# Fitting a nanobody to a phage CII family protein

How can one binding surface accommodate a tryptophan and small nonpolar side chains alongside glutamines, glutamates and arginines? Nonpolar groups favor burial, while polar groups need new partners when they lose water. That is the problem posed by this site of helices and loops on a phage regulatory CII family protein from Desulfovibrionaceae.

Target: MRETVTRITQNMVLGARQSKWVAEQIGKPYPTMMRELNPYDQSAKLGADTLLEIMRVTRDISALEFMAKELGYQLAPVESRKASGLGEE

Starting nanobody: QVQLAESGGGLVQPGGSLRLSCSASGGDFEEYIMGWYRQAPGKQRELVASILNLLIERTNYADSVKGRFTISRDNVEKRVYLEMNNLKPEDTAVYYCNAGNPSVSYWGQGTQVTVSS

The predicted pose of the binder on its target:
């Protein structure tokens, strides 16, 4: 089975002990979030903004790392203080 | 392990204002998403506002309080605040401070807010 952004993101949320709390923080009903994270639900799709908020709340960027690798890129953290951003295209 | 203590609740007339404060001790304060929940009698506890502080501050508000309530945090003093303006009788509830991450939540004991004429 191919890895997908949706599958990886589902695993990020299912790995959380408080997945309903995650849904609260992103402002989405838990059943709705879980339908969007189901890679086999053809009627519900994971939106890019929802993906970003899940990564913010969980502090798990596995889905972003996957996307970068699929495109031939790697990620570097932004330095936290007055440093310049470390962007990748 | 985080201990949370709320203050600032009270009785106020409709249209009035209150400012809730929550102090945190123990643990790494910056590790948590700080939030305010409320529970009215006979209702489930609901998220009112939360504040996430990574590189860029993000806030989330319940639709019923948008434009009236403001959440903020002070990472130096380890406090979170809820400024409540234009209060309505529907805002009457016990307000709870929450510190959470994907693994755990910590709760304060709650502070009563009553909006009545």
């Amino acid at each position: 089975m191919r890895e997908t952004v949706t599958r990886i993101t589902q695993n990020m949320v299912l790995g959380a002990r408080q997945s309903k709390w995650v849904a609260e923080q992103i402002g989405k009903p838990y059943p709705t979030m879980m339908r969007e994270l189901n890679p086999y639900d053809q009627s519900a799709k994971l939106g890019a903004d929802t993906l970003l908020e899940i990564m913010r709340v969980t502090r798990d960027i596995s889905a972003l790392e996957f996307m970068a690798k699929e495109l031939g890129y790697q990620l570097a953290p932004v330095e936290s203080r007055k440093a310049s951003g470390l962007g990748e295209e | 392990q985080v201990q949370l203590a709320e203050s600032g609740g009270g009785l106020v007339q409709p249209g009035g204002s209150l400012r809730l404060s929550c102090s945190a001790s123990g643990g790494d304060f910056e590790e948590y998403i700080m939030g305010w929940y409320r529970q009215a009698p006979g209702k489930q506890r609901e998220l009112v506002a939360s504040i996430l502080n990574l590189l860029i501050e993000r806030t989330n508000y319940a639709d019923s309080v948008k434009g009236r309530f403001t959440i903020s945090r002070d990472n130096v003093e380890k406090r979170v605040y809820l400024e409540m303006n234009n209060l309505k009788p529907e805002d009457t509830a016990v307000y709870y401070c929450n510190a959470g991450n994907p693994s755990v939540s910590y709760w304060g004991q709650g502070t009563q807010v009553t909006v009545s004429s």

All structures and outcomes here come from computation, not measurement. Each mutant is built on and compared with the baseline, the best design so far. Mutations are always in the binder, and both chains are numbered sequentially, without an antibody numbering scheme.

## 1. Position 53

Changing N to Y at position 53, in CDR2, is predicted to be neutral. The asparagine only grazes target R59. The tyrosine hydrogen-bonds to it, but through its backbone, and the ring finds no steady packing partner. The baseline stays.

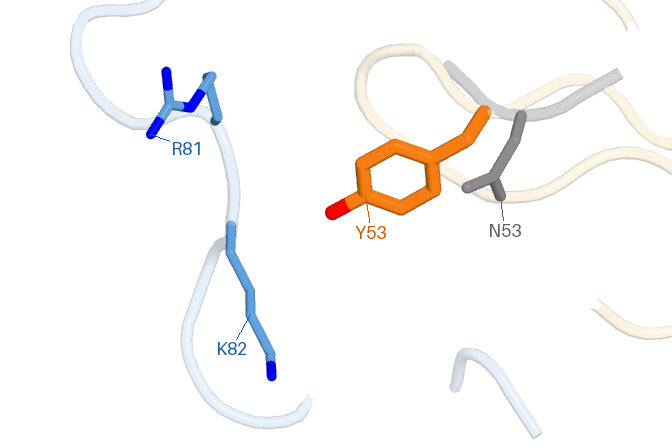
N to Y at position 53 near target R81 and K82, with the old side chain gray, the new one orange and target residues blue. Dashes in these pictures mark polar contacts in a single prediction; the text follows the consensus of the predictions, so the two can differ.

## 2. Position 105

With S to V at position 105, in CDR3, predicted binding is improved. Serine hydrogen-bonds to target Q18, whereas valine packs against both Q18 and W21. Covering part of the tryptophan with a nonpolar group plausibly outweighs the lost bond.

Elsewhere, binder N98 gains a hydrogen bond to target W21, and the binder's N53 backbone gains one to target R59. Binder I33 and N60 each lose a contact with target Q25, and binder N101 loses its backbone bond to Q18. This mutant becomes the baseline.

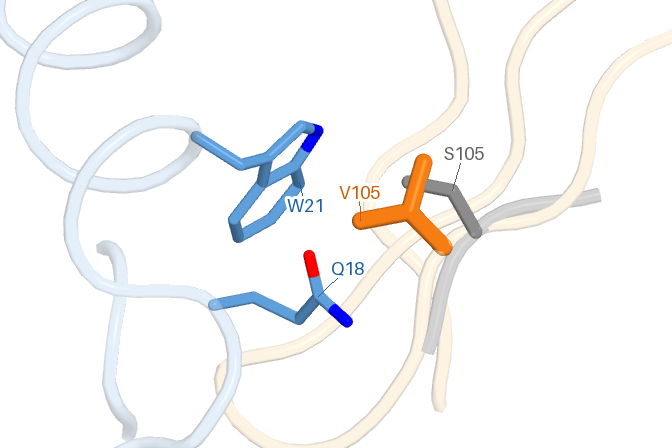
S to V at position 105, with target Q18 and W21.

## 3. Positions 58, 100 and 101

This mutant combines R to K at position 58 in CDR2 with G to R at 100 and N to G at 101 in CDR3. It is far less likely to bind, by the model, and is dropped.

In the baseline, binder R58 forms a salt bridge with target E53 and packs against target R56 despite their like charges. Positions 100 and 101 skim target W21, where an arginine might lack room. The mutant cannot be placed reliably, so the cause remains open.

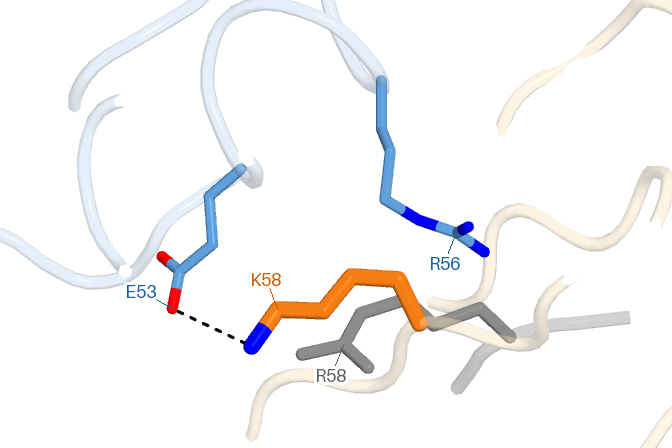
R to K at position 58, with target E53 and R56.

## 4. Position 31

Predicted binding is unchanged by E to Q at position 31, in CDR1. Both side chains merely brush target R59, which suggests that the glutamate's charge contributes little. The mutation is not kept.

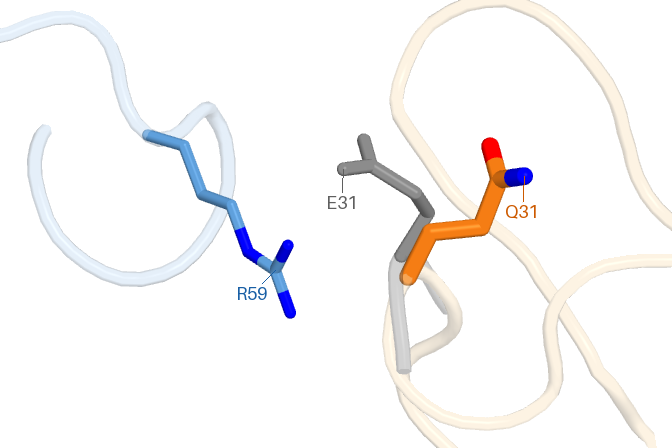
E to Q at position 31, with target R59.

## 5. Position 55

Substituting L to R at position 55, in CDR2, leaves predicted affinity about the same. Leucine rests against target V78 and S80. Arginine lies against P77 and V78 and hydrogen-bonds to the V78 backbone. These contacts near the target's C-terminus seem interchangeable, and the baseline stands.

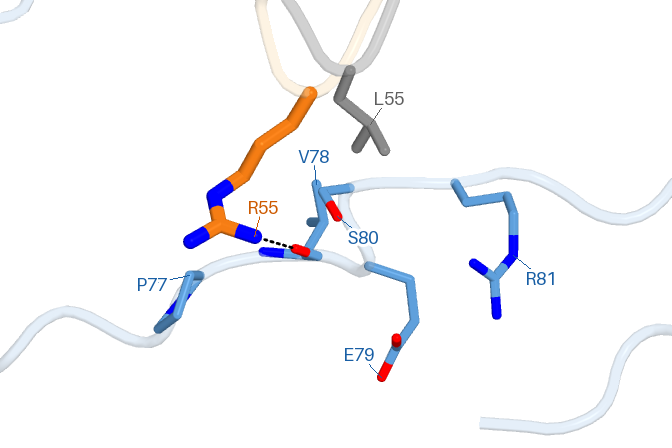
L to R at position 55, with target residues P77 through R81.

## 6. Position 33

The mutant with I to Y at position 33, in CDR1, is predicted to bind much more weakly. Both residues pack against target W21 and V57. Binder N60 regains a bond to the target's Q25 backbone, while binder N53 loses its bond to R59.

These small shifts do not explain so large a drop, though the bulkier ring may fit poorly. Isoleucine stays.

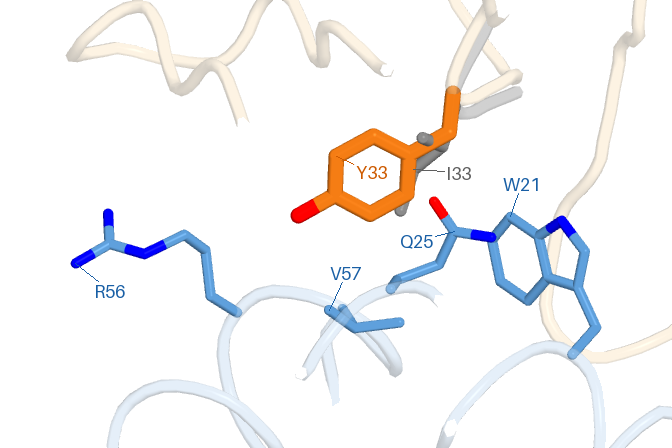
I to Y at position 33, with target W21, Q25, R56 and V57.

## 7. Positions 50, 52 and 98

Together, S to D at position 50 and L to I at 52, both in CDR2, and N to L at 98 in CDR3 are predicted to be strongly deleterious. No dependable complex emerges, and none is kept.

In the baseline, binder S50 hydrogen-bonds to target Q25, L52 packs on target R56, and N98 bonds to target W21. Leucine's side chain cannot make that last bond, and aspartate may be costly to bury, but the effects cannot be separated.

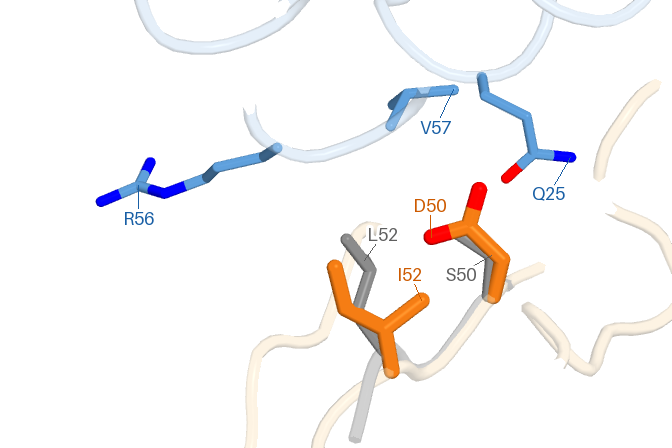
L to I at position 52 and S to D at 50, overlaid on the baseline pose with target Q25, R56 and V57.

## 8. Positions 55, 58 and 98

Predicted affinity is lower with L to V at position 55, R to I at 58 and N to D at 98. Valine gives up leucine's contacts with target V78 and S80. Isoleucine still packs on target R56 but cannot form the salt bridge to target E53, and aspartate preserves the bond to W21. Binder L54 also leaves R56, while binder N60 gains a bond to the Q25 backbone.

The missing salt bridge is a plausible cost, though it is not tested alone. The baseline is retained.

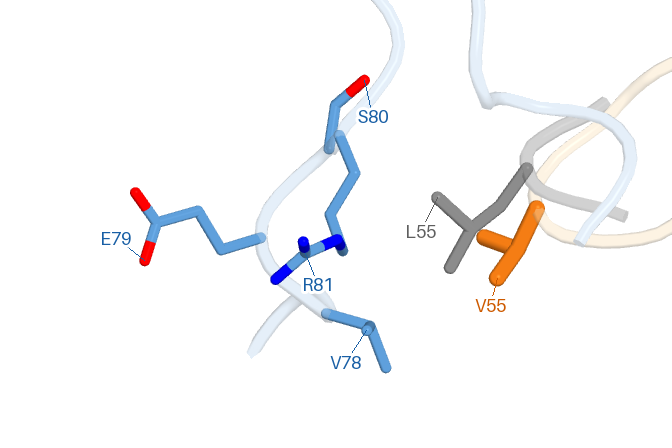
L to V at position 55, with target residues V78 through R81.

## 9. Positions 31, 53 and 54

A mutant carrying E to Q at position 31, N to Y at 53 and L to A at 54, in CDR2, is predicted to bind more tightly. Binder Q31 goes from slight contact to hydrogen-bonding target R59 through both backbone and side chain. Binder Y53 replaces asparagine's backbone bond to R59 with packing on target V57 and R59 and a bond to the V57 backbone. Alanine gives up leucine's packing on target R56, and binder L55 leaves target V78.

The first two mutations are each predicted to be neutral alone. Trimming position 54 may let them settle against the target, but the credit belongs to the combination. All three enter the baseline.

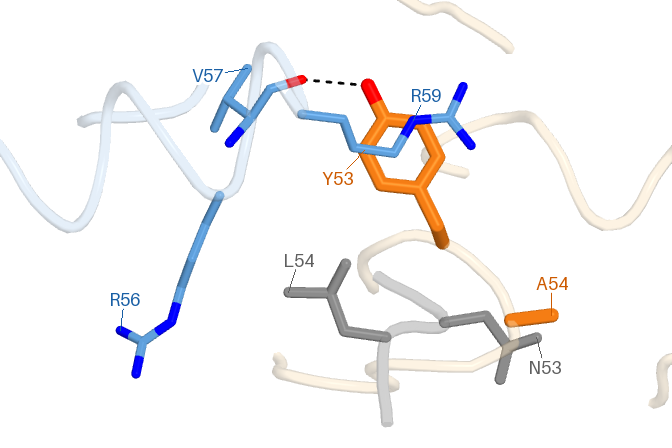
N to Y at position 53 and L to A at 54, with target R56, V57 and R59.

## 10. Positions 50, 55 and 57

Three CDR2 mutations, S to N at position 50, L to R at 55 and E to D at 57, make the binder more likely to bind, by the model. Serine already hydrogen-bonds to target Q25, and asparagine reaches both its side chain and its backbone, as suits an amide that can donate and accept.

Binder positions 55 and 57 have no lasting target contact before or after. Position 50 is therefore the likeliest contributor, though it is not isolated. All three are carried forward.

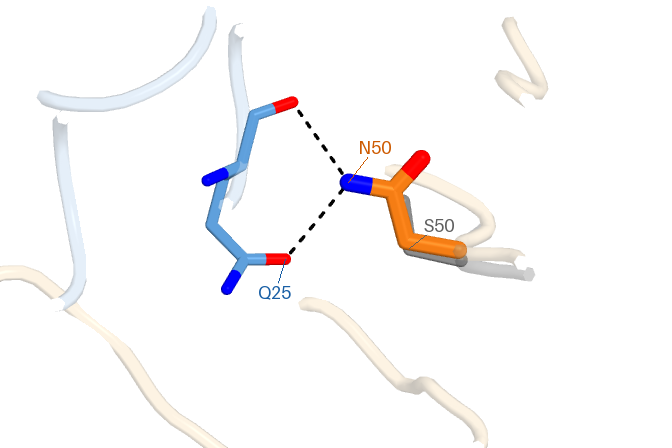
S to N at position 50, with target Q25.

## 11. Positions 33, 52 and 98

Predicted binding is sharply reduced by I to Y at position 33, L to F at 52 and N to T at 98. Tyrosine keeps the packing on target W21 and V57 and adds contact with Q25 and a bond to the V57 backbone. Phenylalanine, like leucine, lies against target R56, while threonine loses the bond to W21. Binder P102 gains packing on W21, but binder Y53 loses its packing on V57.

The result echoes mutant 6, suggesting that extra contacts need not mean a better fit. The baseline holds.

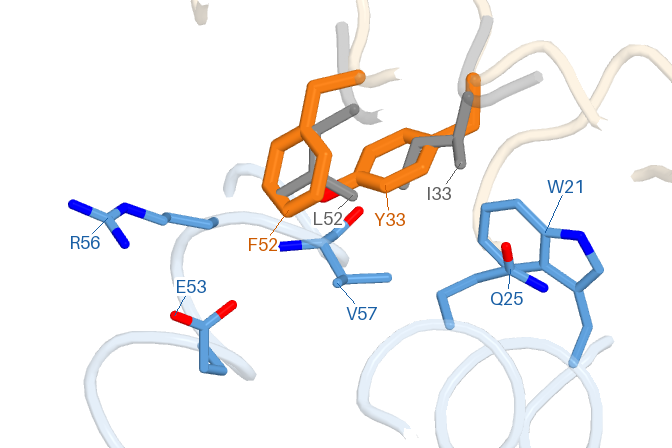
I to Y at position 33 and L to F at 52, with target W21, Q25, R56 and V57.

## 12. Positions 31, 101 and 102

With Q to M at position 31, N to R at 101 and P to K at 102, in CDR3, predicted affinity is far lower. The model finds no convincing arrangement, and the mutant is set aside.

Methionine cannot replace glutamine's side-chain bond to target R59. In the baseline, binder P102 packs on target A16 and T58 and makes backbone-to-backbone bonds with R17 and Q18. Lysine would remove proline's rigidity and, with R101, add positive charge near target arginines. Any of these could contribute.

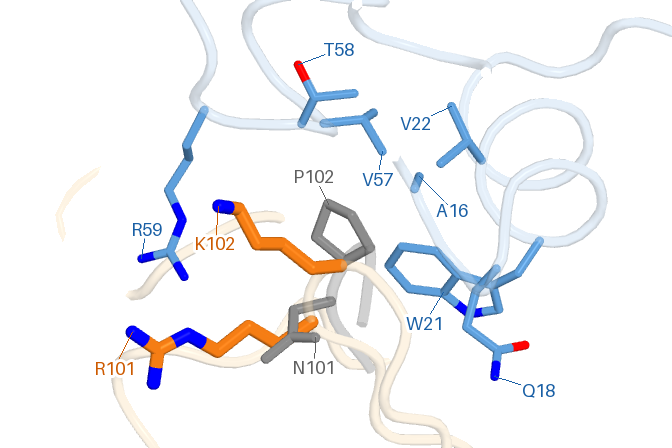
P to K at position 102 and N to R at 101, overlaid on the baseline pose with target A16, Q18, W21, T58 and R59.

## 13. Positions 33, 100 and 102

Combining I to Y at position 33, G to Y at 100 and P to W at 102 is predicted to be highly deleterious. Three large rings replace compact residues around target W21, V57 and A16, and the binder's placement becomes uncertain. Crowding is plausible, but Y33 alone already lowers predicted affinity greatly, so we learn little about the other two. None is adopted.

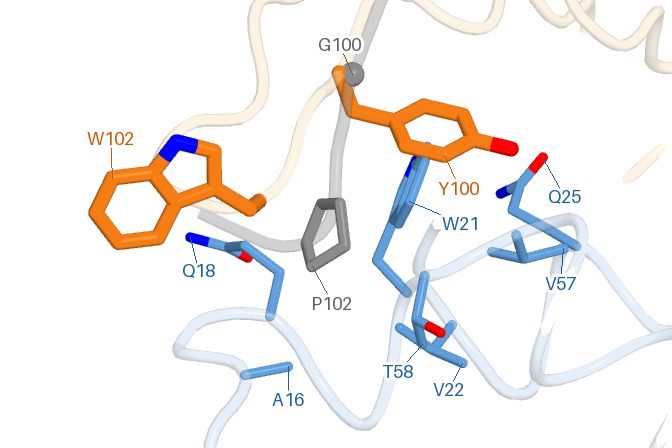
P to W at position 102 and G to Y at 100, overlaid on the baseline pose with target A16, Q18, W21 and T58.

## 14. Positions 98, 100 and 103

The CDR3 mutations N to V at position 98, G to Y at 100 and S to W at 103 yield a mutant predicted to bind far more weakly, with no trustworthy pose. Valine removes the side chain that bonds to target W21. Binder G100 only skims W21, and S103 skims target R17 and Q18, but light contact need not mean room for a ring. The baseline remains.

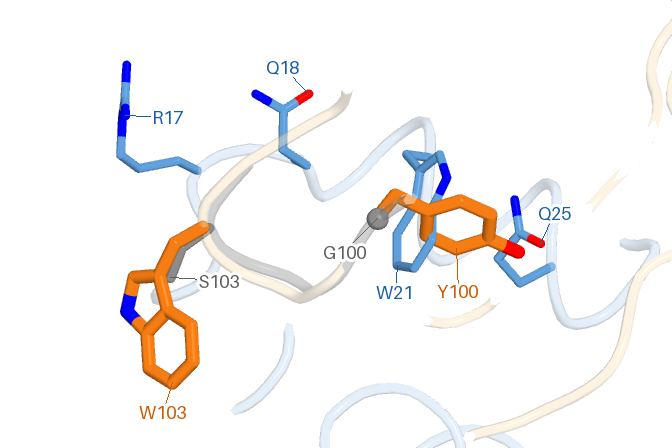
S to W at position 103 and G to Y at 100, overlaid on the baseline pose with target R17, Q18 and W21.

## 15. Position 101

On its own, N to R at position 101 reduces predicted binding. Asparagine lightly touches target Q18, W21 and R59, and arginine grazes only W21.

The larger changes are indirect. Binder N98 loses its bond to W21, and binder P102 loses target A16 and its backbone bond with R17. New packing of P102 on W21, and of the framework's L47 on target E24, plus a bond from binder N60 to the Q25 backbone, apparently fails to compensate. Asparagine may help hold CDR3 in shape, and it is retained.

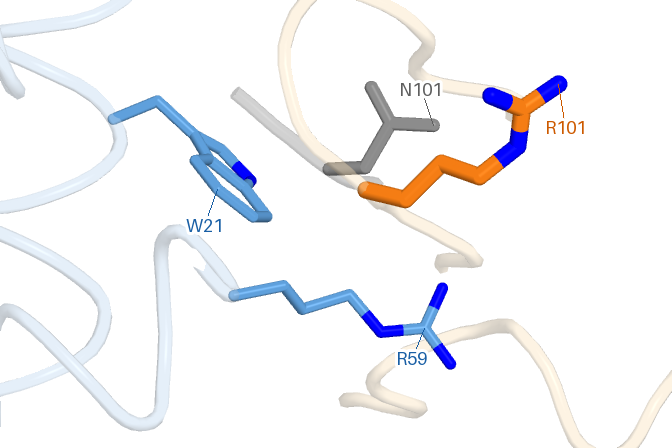
N to R at position 101, with target W21 and R59.

## 16. Positions 53, 55 and 101

Predicted binding is greatly reduced by Y to T at position 53, R to N at 55 and N to L at 101. Threonine packs on target R56, giving up tyrosine's contacts with V57 and R59. Position 55 remains without a steady partner.

Leucine at 101 makes the same light contacts as asparagine, yet the gains and losses elsewhere match mutant 15. This suggests that losing asparagine, more than adding charge, disturbs CDR3. Losing the tyrosine may deepen the drop, and the mutant is not kept.

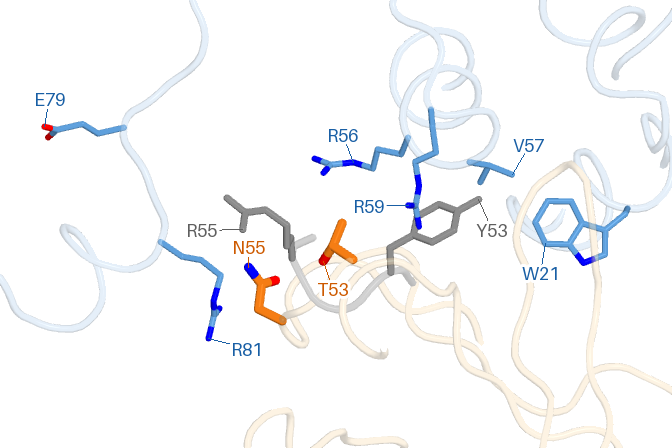
Y to T at position 53 and R to N at 55, with target R56, V57 and R59.

## The resulting design

Mutant 10 is the best overall and is predicted to bind far more tightly than the start, with a confidently modelled interface. It carries Q31, N50, Y53, A54, R55, D57 and V105.

Final nanobody: QVQLAESGGGLVQPGGSLRLSCSASGGDFEQYIMGWYRQAPGKQRELVANILYARIDRTNYADSVKGRFTISRDNVEKRVYLEMNNLKPEDTAVYYCNAGNPSVVYWGQGTQVTVSS

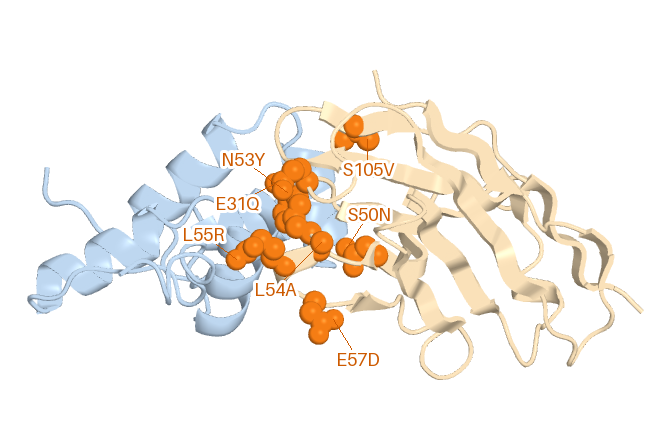
The final complex, with the target pale blue, the binder pale orange and side chains that differ from the start as orange spheres.

## What this target wants

The predictions favor compact nonpolar residues around target W21: binder I33 against W21 and V57, V105 against W21 and Q18, and P102 against A16 and T58, its backbone paired with R17 and Q18. They also favor keeping binder N98, which hydrogen-bonds to W21, and N101, which seems to support the loop.

Around that patch, they favor matched polar partners. Binder N50 and framework Y37 bond to target Q25, with Y37 also engaging E24. Binder Q31 and Y53, accompanied by a small A54, meet target R59 and V57. Binder L52 and R58 pack on target R56, and R58 pairs with target E53. Binder position 55 appears more tolerant.

The clearest things to avoid are tyrosine at binder position 33 and arginine at 101. Bulky replacements at 100, 102 and 103, and loss of R58, also accompany weaker predicted binding, though only in combinations.